# Fitting an antibody to an XRE-family helical surface

The surface this antibody covered was a patch of short helices and connecting loops, with hydrophobic side chains set among polar and charged ones. It belonged to a Novispirillaceae transcriptional regulator containing an XRE-family helix-turn-helix domain.

Target sequence: MTTEKDPDPIDVHVGSRMQLRRTLLGMTQEQLAKAIGVSFQQVQKYERGLNRLSASRLFDVCQALGVSITYFFEDVPEDVLRGRKRNADVSDPEALGGKARRPSGDLMAKTESLELVRSYWHMPSSQREKVRALIDTLARASKV

Starting antibody Fv: VH: QITLKESGPTLVKPTQTLTLTCTFSGFSLSRRWVQVSWIRQPPGKALEWLASITGGVVEYYNPSLKSRLTVTKDTSKNQVVLTMTNMDPVDTATYYCARIIYGALAYWGQGTLVTVSS VL: DIQMTQSPSSLSTSVGDRVTITCRASQDVSSLLAWYQQKPGKAPKLLIYDASTLQSGVASRFSGSGSGTDFTFTISSLQPEDVATYFCQQYHGLPLTFGQGTKLEIK

Modelled complex:
Amino acid sequence: MTTEKDPDPIDVHVGSRMQLRRTLLGMTQEQLAKAIGVSFQQVQKYERGLNRLSASRLFDVCQALGVSITYFFEDVPEDVLRGRKRNADVSDPEALGGKARRPSGDLMAKTESLELVRSYWHMPSSQREKVRALIDTLARASKV
Amino acid sequence: QITLKESGPTLVKPTQTLTLTCTFSGFSLSRRWVQVSWIRQPPGKALEWLASITGGVVEYYNPSLKSRLTVTKDTSKNQVVLTMTNMDPVDTATYYCARIIYGALAYWGQGTLVTVSS
Amino acid sequence: DIQMTQSPSSLSTSVGDRVTITCRASQDVSSLLAWYQQKPGKAPKLLIYDASTLQSGVASRFSGSGSGTDFTFTISSLQPEDVATYFCQQYHGLPLTFGQGTKLEIK
Repeated sequence: MTTEKDPDPIDVHVGSRMQLRRTLLGMTQEQLAKAIGVSFQQVQKYERGLNRLSASRLFDVCQALGVSITYFFEDVPEDVLRGRKRNADVSDPEALGGKARRPSGDLMAKTESLELVRSYWHMPSSQREKVRALIDTLARASKV
Repeated sequence: QITLKESGPTLVKPTQTLTLTCTFSGFSLSRRWVQVSWIRQPPGKALEWLASITGGVVEYYNPSLKSRLTVTKDTSKNQVVLTMTNMDPVDTATYYCARIIYGALAYWGQGTLVTVSS
Repeated sequence: DIQMTQSPSSLSTSVGDRVTITCRASQDVSSLLAWYQQKPGKAPKLLIYDASTLQSGVASRFSGSGSGTDFTFTISSLQPEDVATYFCQQYHGLPLTFGQGTKLEIK
């Protein structure tokens, strides 16, 4: 059975970070609601973790509160992270900040793979050809 | 491609009201999440934050200057306007507008020097 | 108000040297701290935000570290074009406040 009435611990954490930042800025919930284009009641629910923030809404919140998206995922409690072992290839705290949400076992889900692909496409095509050749050669040399 | 440019008077007499305009190119102020700040720097001194406007509806002011400052956003002209009343020679400074991204002042105008003297 | 104190106020060193500038906040500012470079007659340029994140297009010799109240800005190998004044700025609380600056010169 679904546990829809029990908020996800990550959504609770994001909501608490949102409330902390808003309060430190001296901003009311009504002011934040106006800044991001939602009702006052929706802001109350976001801050309690009762409603999920969509990616687009979280982007608006970042701009309104003057923080980067990683702010909302700093200081996630250790026990909350342990419950998230569905992400098999989490290797560092920054990856746990939400940027590392990927299917388990997929090579393209690994942060290392994405960084390799980004660096690769920043190269001119002639260099990309040489890199592919080098990788292929080293990979063959490593096989038993 | 994103630029900010300050415009307004460069010389103001004591007690007059200063009005500065920040004009934006390369993006639209009609987006509710855009945040813009005004900052000044007296000659040889530290930067001082004056005011910010965010979401089109929330205005923040430096408490030490709050009674003298008004910041407004004119989306049709793609402009943010700062008004500062009762100018004094100590307010002589270079005035900047800047766009906030992730809390930091990522894009700055070139600044305009405002001299307050009789 | 959160006061930002930089050290040293000025620094003279040689091309290729490692440069370290510190910034101390009077209250915990978490990681909500930025570093700027300002050359004479120019607007400040953002180098680092969130204490340690390098702004796009900024040279990799610049770095930042720290959290809470104590922050460090480093130039790993000073270049001639790095002669400028450097400021920290906190955005944890209002009013936004800046350090007094560190003037960096080459011997």

All structures and binding effects described here were inferred by computation, not observed in experiments. Antibody residues are labelled VH or VL and numbered sequentially along each chain. Each step edited the running best, initially the starting design, and was compared with it.

## Contacts around the CDR loops

Step 1 paired VH V58→H with VL D50→H and was predicted to be deleterious. VH V58, in CDR-H2, had rested against target Q31, while VL D50, in CDR-L2, had hydrogen-bonded to target S68. The variant could not be placed reliably on the target, and neither histidine could be blamed separately.

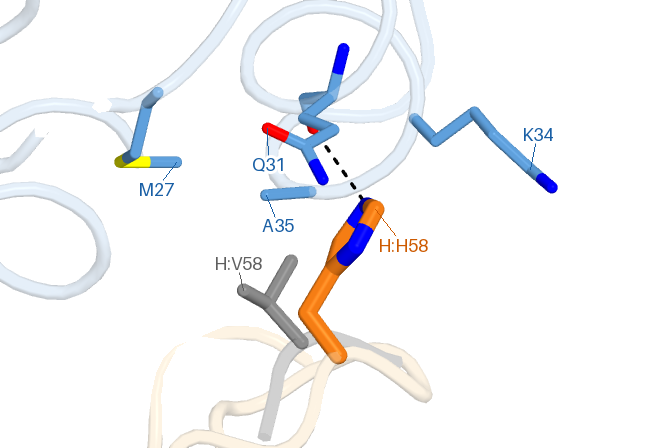
VH V58→H near target M27, Q31, K34 and A35, with the old side chain gray, the new one orange and target residues blue. Only one of the repeated predictions is pictured each time, with dashes for its possible hydrogen bonds; the text follows the consensus of the predictions, so the two can differ.

In step 2, VH W33→K in CDR-H1 was also predicted to be deleterious. The tryptophan had lain across target F59, D60 and Q63 on one helix. No trustworthy pose emerged for lysine, whose charge may have suited this partly hydrophobic patch poorly despite the nearby aspartate.

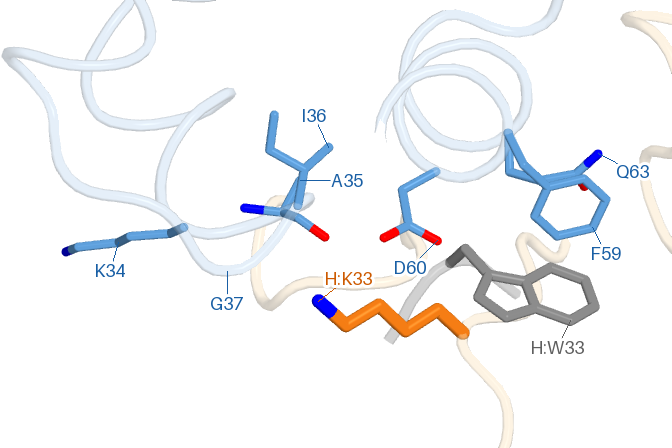
VH W33→K, overlaid on the earlier pose, near target F59, D60 and Q63.

The prediction for step 3, VH Y102→R in CDR-H3, was deleterious as well. Tyrosine had contacted target V67 and S68 in a loop. Arginine's charge may have been costly to bury there, though the pose was too uncertain to tell. The starting design remained the running best.

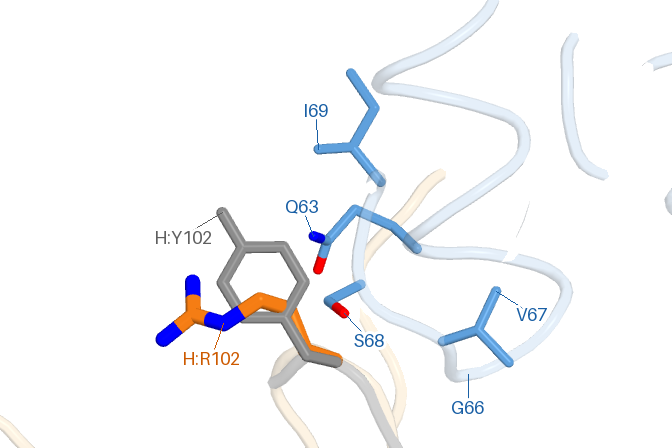
VH Y102→R beside target Q63, G66, V67 and S68.

## CDR-H2 and the target's loops

Step 4 combined VH G56→D and VH Y60→W in CDR-H2, and the pair was predicted to be beneficial. VH position 56 had no consistent target contact before or after. VH Y60 had only grazed target L25, M27 and A64, whereas tryptophan packed against M27 and hydrogen-bonded to the L25 backbone.

Elsewhere, VH R32 gained contact with target A35, VH V58 met target M27, and VH Q35 formed a hydrogen bond to the target Q63 backbone. The indole's broad face and NH donor offered a plausible explanation, but neither edit was tested alone. Both entered the running best.

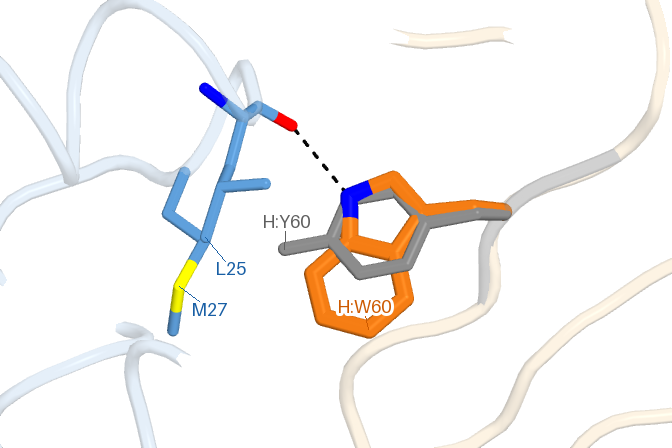
VH Y60→W beside target L25 and M27, with the old binder overlaid on the new pose.

Step 5, VH Y102→T, was predicted to be neutral and was not kept. Tyrosine had been touching target C62, V67 and S68, while threonine reached only S68. The ring's extra contacts apparently contributed little.

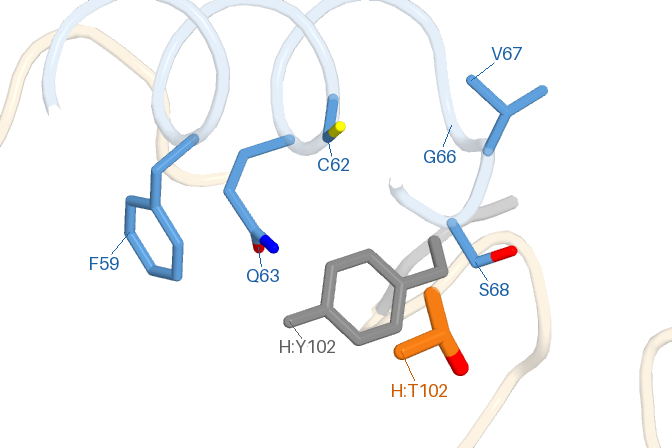
VH Y102→T near target C62, V67 and S68.

VL L32→Y in CDR-L1, step 6, was predicted to be strongly deleterious. Leucine had sat against target V67 and Y71. The variant had no dependable pose, but a rigid ring with a polar tip may have fitted that hydrophobic spot badly.

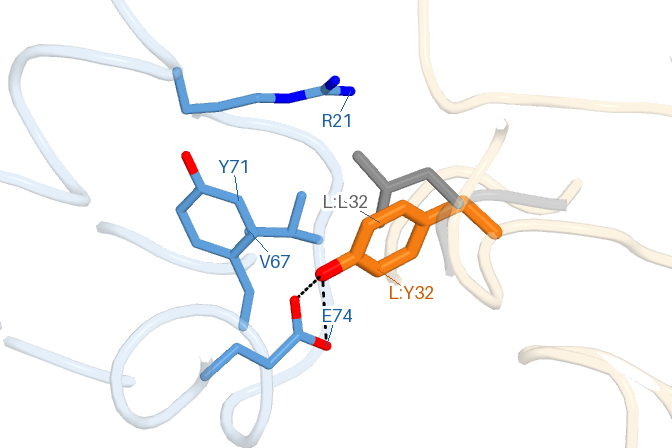
VL L32→Y near target R21, V67, Y71 and E74.

For step 7, VH W60→R, the predicted effect was neutral. Arginine gave up the packing on target M27 but kept the hydrogen bond to the target L25 backbone, adding others to the target's G26 backbone and to Q31. These polar contacts may have offset the lost packing. Tryptophan stayed in the running best.

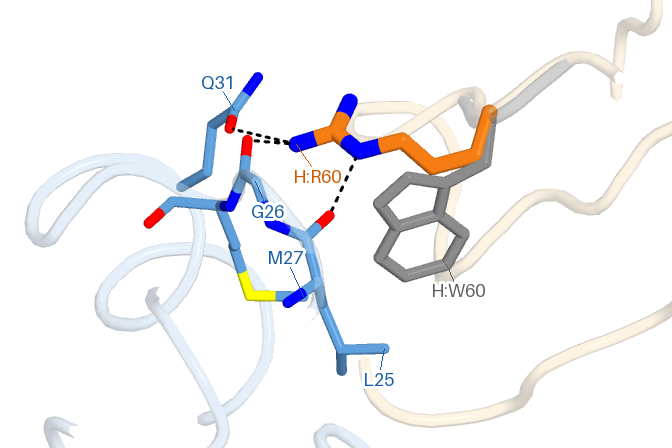
VH W60→R near target L25, G26, M27 and Q31, with the old binder overlaid on the new pose.

## CDR-L1 and the base of CDR-H3

Step 8 introduced VL L32→D, which was predicted to be strongly deleterious. No reliable pose was found. Putting a carboxylate where leucine had met target V67 and Y71 probably sacrificed hydrophobic contact and made the side chain harder to remove from water.

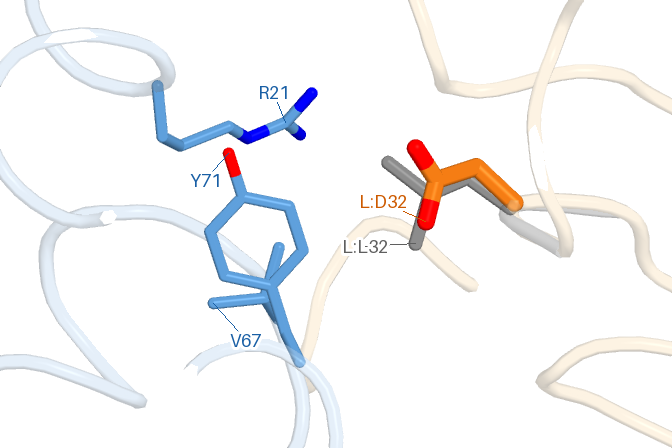
VL L32→D, overlaid on the earlier pose, near target R21, V67 and Y71.

In step 9, VH R99→I was predicted to be neutral. Neither residue held a steady target contact from this position at the base of CDR-H3. VH Y102 gained contact with target F59 while VH R32 lost target A35, possibly an even trade. The edit was not carried forward.

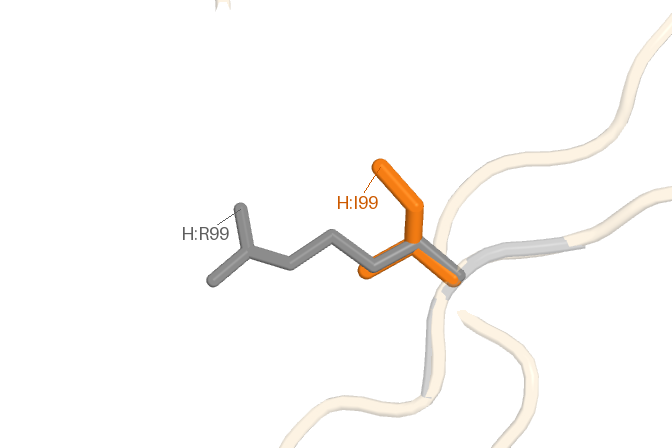
VH R99→I, with the old binder overlaid on the new pose and no target residue close enough to draw.

VL L32→W, in step 10, was predicted to be deleterious and was set aside. Tryptophan retained leucine's contact with target Y71 but not with V67. The pose shifted, and VL H92 lost its packing against target L24, suggesting that fitting the ring disturbed nearby contacts.

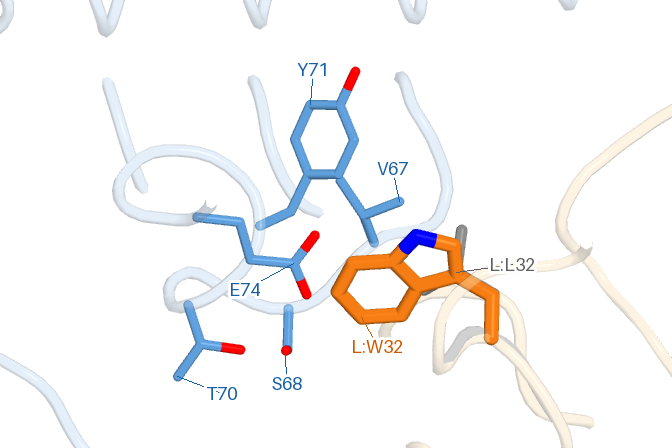
VL L32→W near target V67, T70 and Y71, with the old binder overlaid on the new pose.

## CDR-H1 and CDR-L1 against the helices

Step 11, VH W33→V, was predicted to be beneficial. Tryptophan had covered target F59, D60 and Q63 and hydrogen-bonded to D60. Valine touched target D60, Q63 and A64 without that bond, and a backbone hydrogen bond between VH G103 and target G66 also disappeared.

The contacts alone did not explain the gain. Given the lysine result, a compact, uncharged side chain may simply have sat more comfortably against this helix. VH V33 joined the running best.

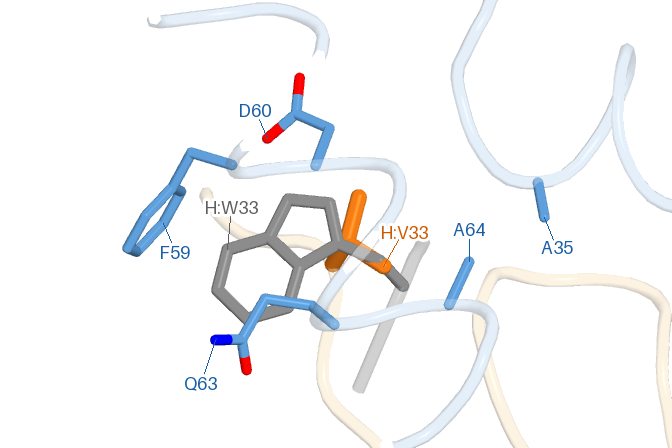
VH W33→V against target F59, D60, Q63 and A64.

Step 12 repeated VL L32→W on this new background, and again it was predicted to be deleterious. Here leucine contacted target V67, while tryptophan contacted target Y71 instead. Losing V67 both times suggested that this contact mattered, and leucine was retained.

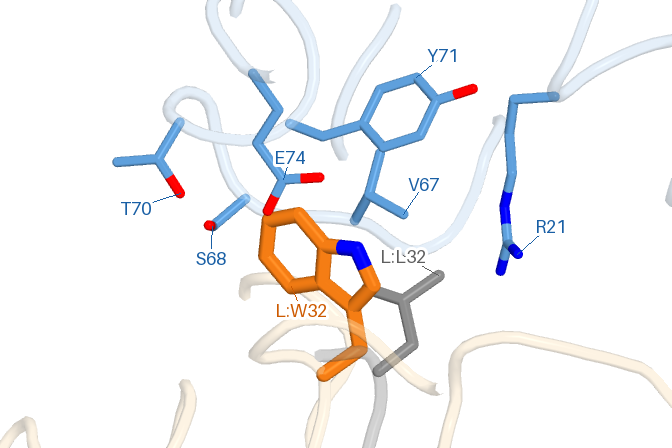
VL L32→W near target R21, V67, S68 and Y71.

## CDR-H2 and CDR-H3 around target Q63 and A64

Together, VH T54→Q and VH W60→S in step 13 were predicted to be strongly deleterious. VH T54 had only brushed target Q63 and A64, while glutamine packed against A64 and hydrogen-bonded to its backbone. Serine, however, lost tryptophan's packing on target L25 and M27 and its bond to the L25 backbone.

VH G103 regained its bond to target G66, and VH Q35 lost its bond to target Q63. The losses at VH position 60 were a plausible cause, though the paired edits left this unresolved. Neither was kept.

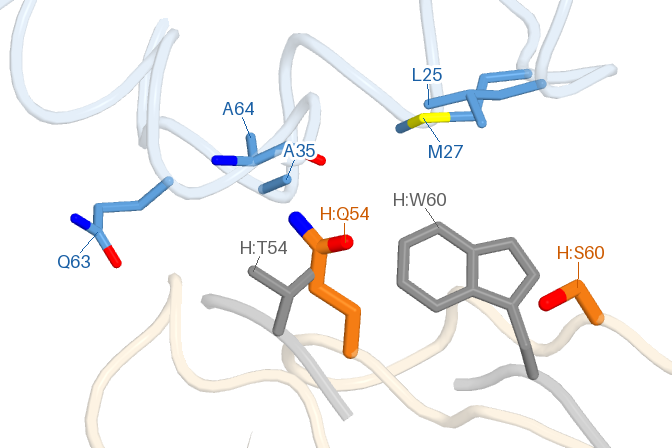
VH W60→S and VH T54→Q near target L25, M27, Q63 and A64.

Step 14 made VH Y102→F, with a neutral prediction. Tyrosine had touched only target S68 in this background. Phenylalanine also reached target F59, C62, Q63 and V67, and its backbone hydrogen-bonded to Q63. More contact brought no clear advantage, so tyrosine stayed.

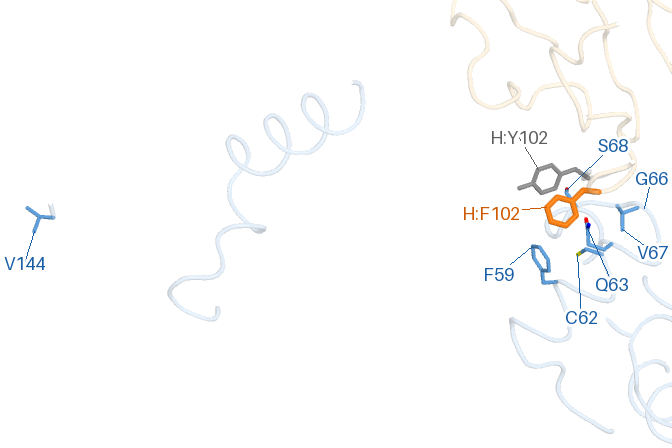
VH Y102→F among target F59, C62, Q63, V67 and S68.

In step 15, VH V58→Y with VH G103→N was predicted to be strongly deleterious. Valine had packed against target M27 and Q31, and glycine had skimmed target G66 and V67. Either larger residue could have crowded the interface, but without a credible pose the cause remained unknown. Both edits were dropped.

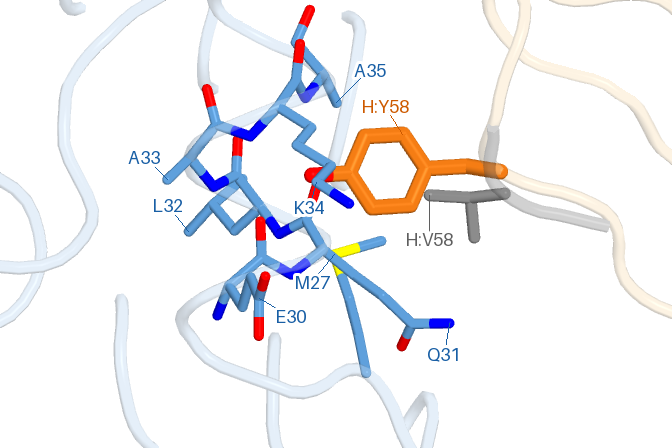
VH V58→Y, overlaid on the earlier pose, near target M27, Q31 and K34.

VH T54→L, step 16, was predicted to be beneficial and was carried forward. Where threonine had scarcely reached target Q63 and A64, leucine packed against A64. VH V57 gained contact with target Q31 and VH G103 recovered its backbone bond to target G66, although VH V33 lost target A64. The longer nonpolar side chain probably covered alanine's methyl group better.

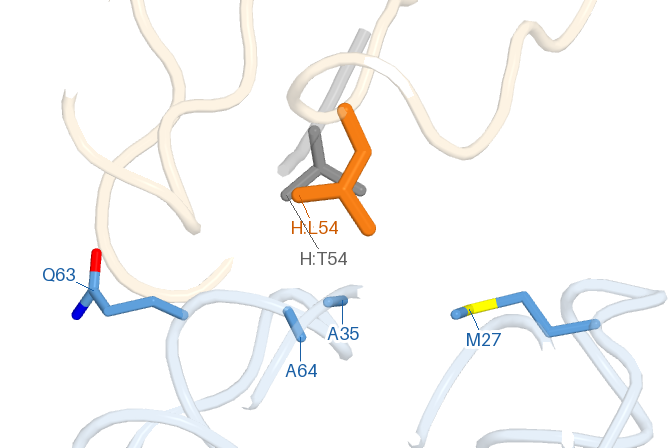
VH T54→L near target M27, A35, Q63 and A64.

## The whole interface

The best design overall came from step 16 and carried VH W33→V, T54→L, G56→D and Y60→W. Together these edits were predicted to be strongly beneficial relative to the start, and the interface was modelled with confidence.

Final antibody Fv: VH: QITLKESGPTLVKPTQTLTLTCTFSGFSLSRRVVQVSWIRQPPGKALEWLASILGDVVEWYNPSLKSRLTVTKDTSKNQVVLTMTNMDPVDTATYYCARIIYGALAYWGQGTLVTVSS VL: DIQMTQSPSSLSTSVGDRVTITCRASQDVSSLLAWYQQKPGKAPKLLIYDASTLQSGVASRFSGSGSGTDFTFTISSLQPEDVATYFCQQYHGLPLTFGQGTKLEIK

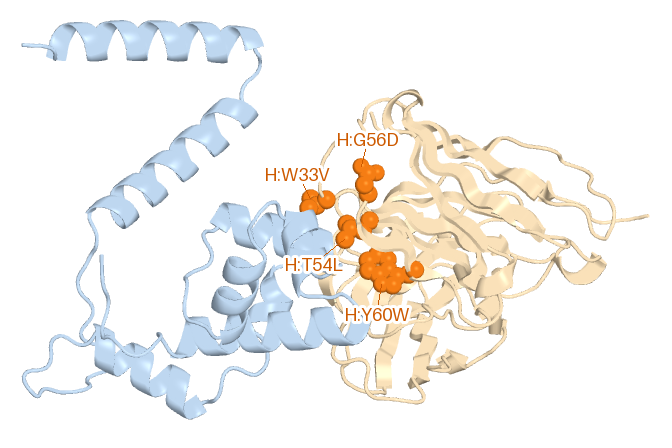
The final complex, with the target pale blue, the binder pale orange and side chains that differ from the start shown as orange spheres.

On VH, the predictions favored aliphatic side chains against the target's Q63–A64 helix: compact valine at position 33, rather than tryptophan or lysine, and leucine at 54. VH position 60 suited a long hydrogen-bond donor that reached the target L25 backbone, either tryptophan or arginine. VH R32, V57 and V58 covered the target's stretch from M27 to G37, while VH G103 bonded to the target G66 backbone. VH position 102 accepted tyrosine, phenylalanine or threonine, but fared worse with arginine.

On VL, the predictions favored leucine at position 32 against target V67 and Y71, over aspartate or either aromatic tried. Around it, VL S30 and D50 hydrogen-bonded to target E74 and S68, respectively. The VL Y91 and H92 backbones held target R21, and VL H92 and L94 covered target L24 and L25, though none of these surrounding positions was tested alone.

With less certainty, because the edits came in pairs, the predictions also argued against rings at VH 58, serine at VH 60, glutamine at VH 54, asparagine at VH 103 and histidine at VL 50.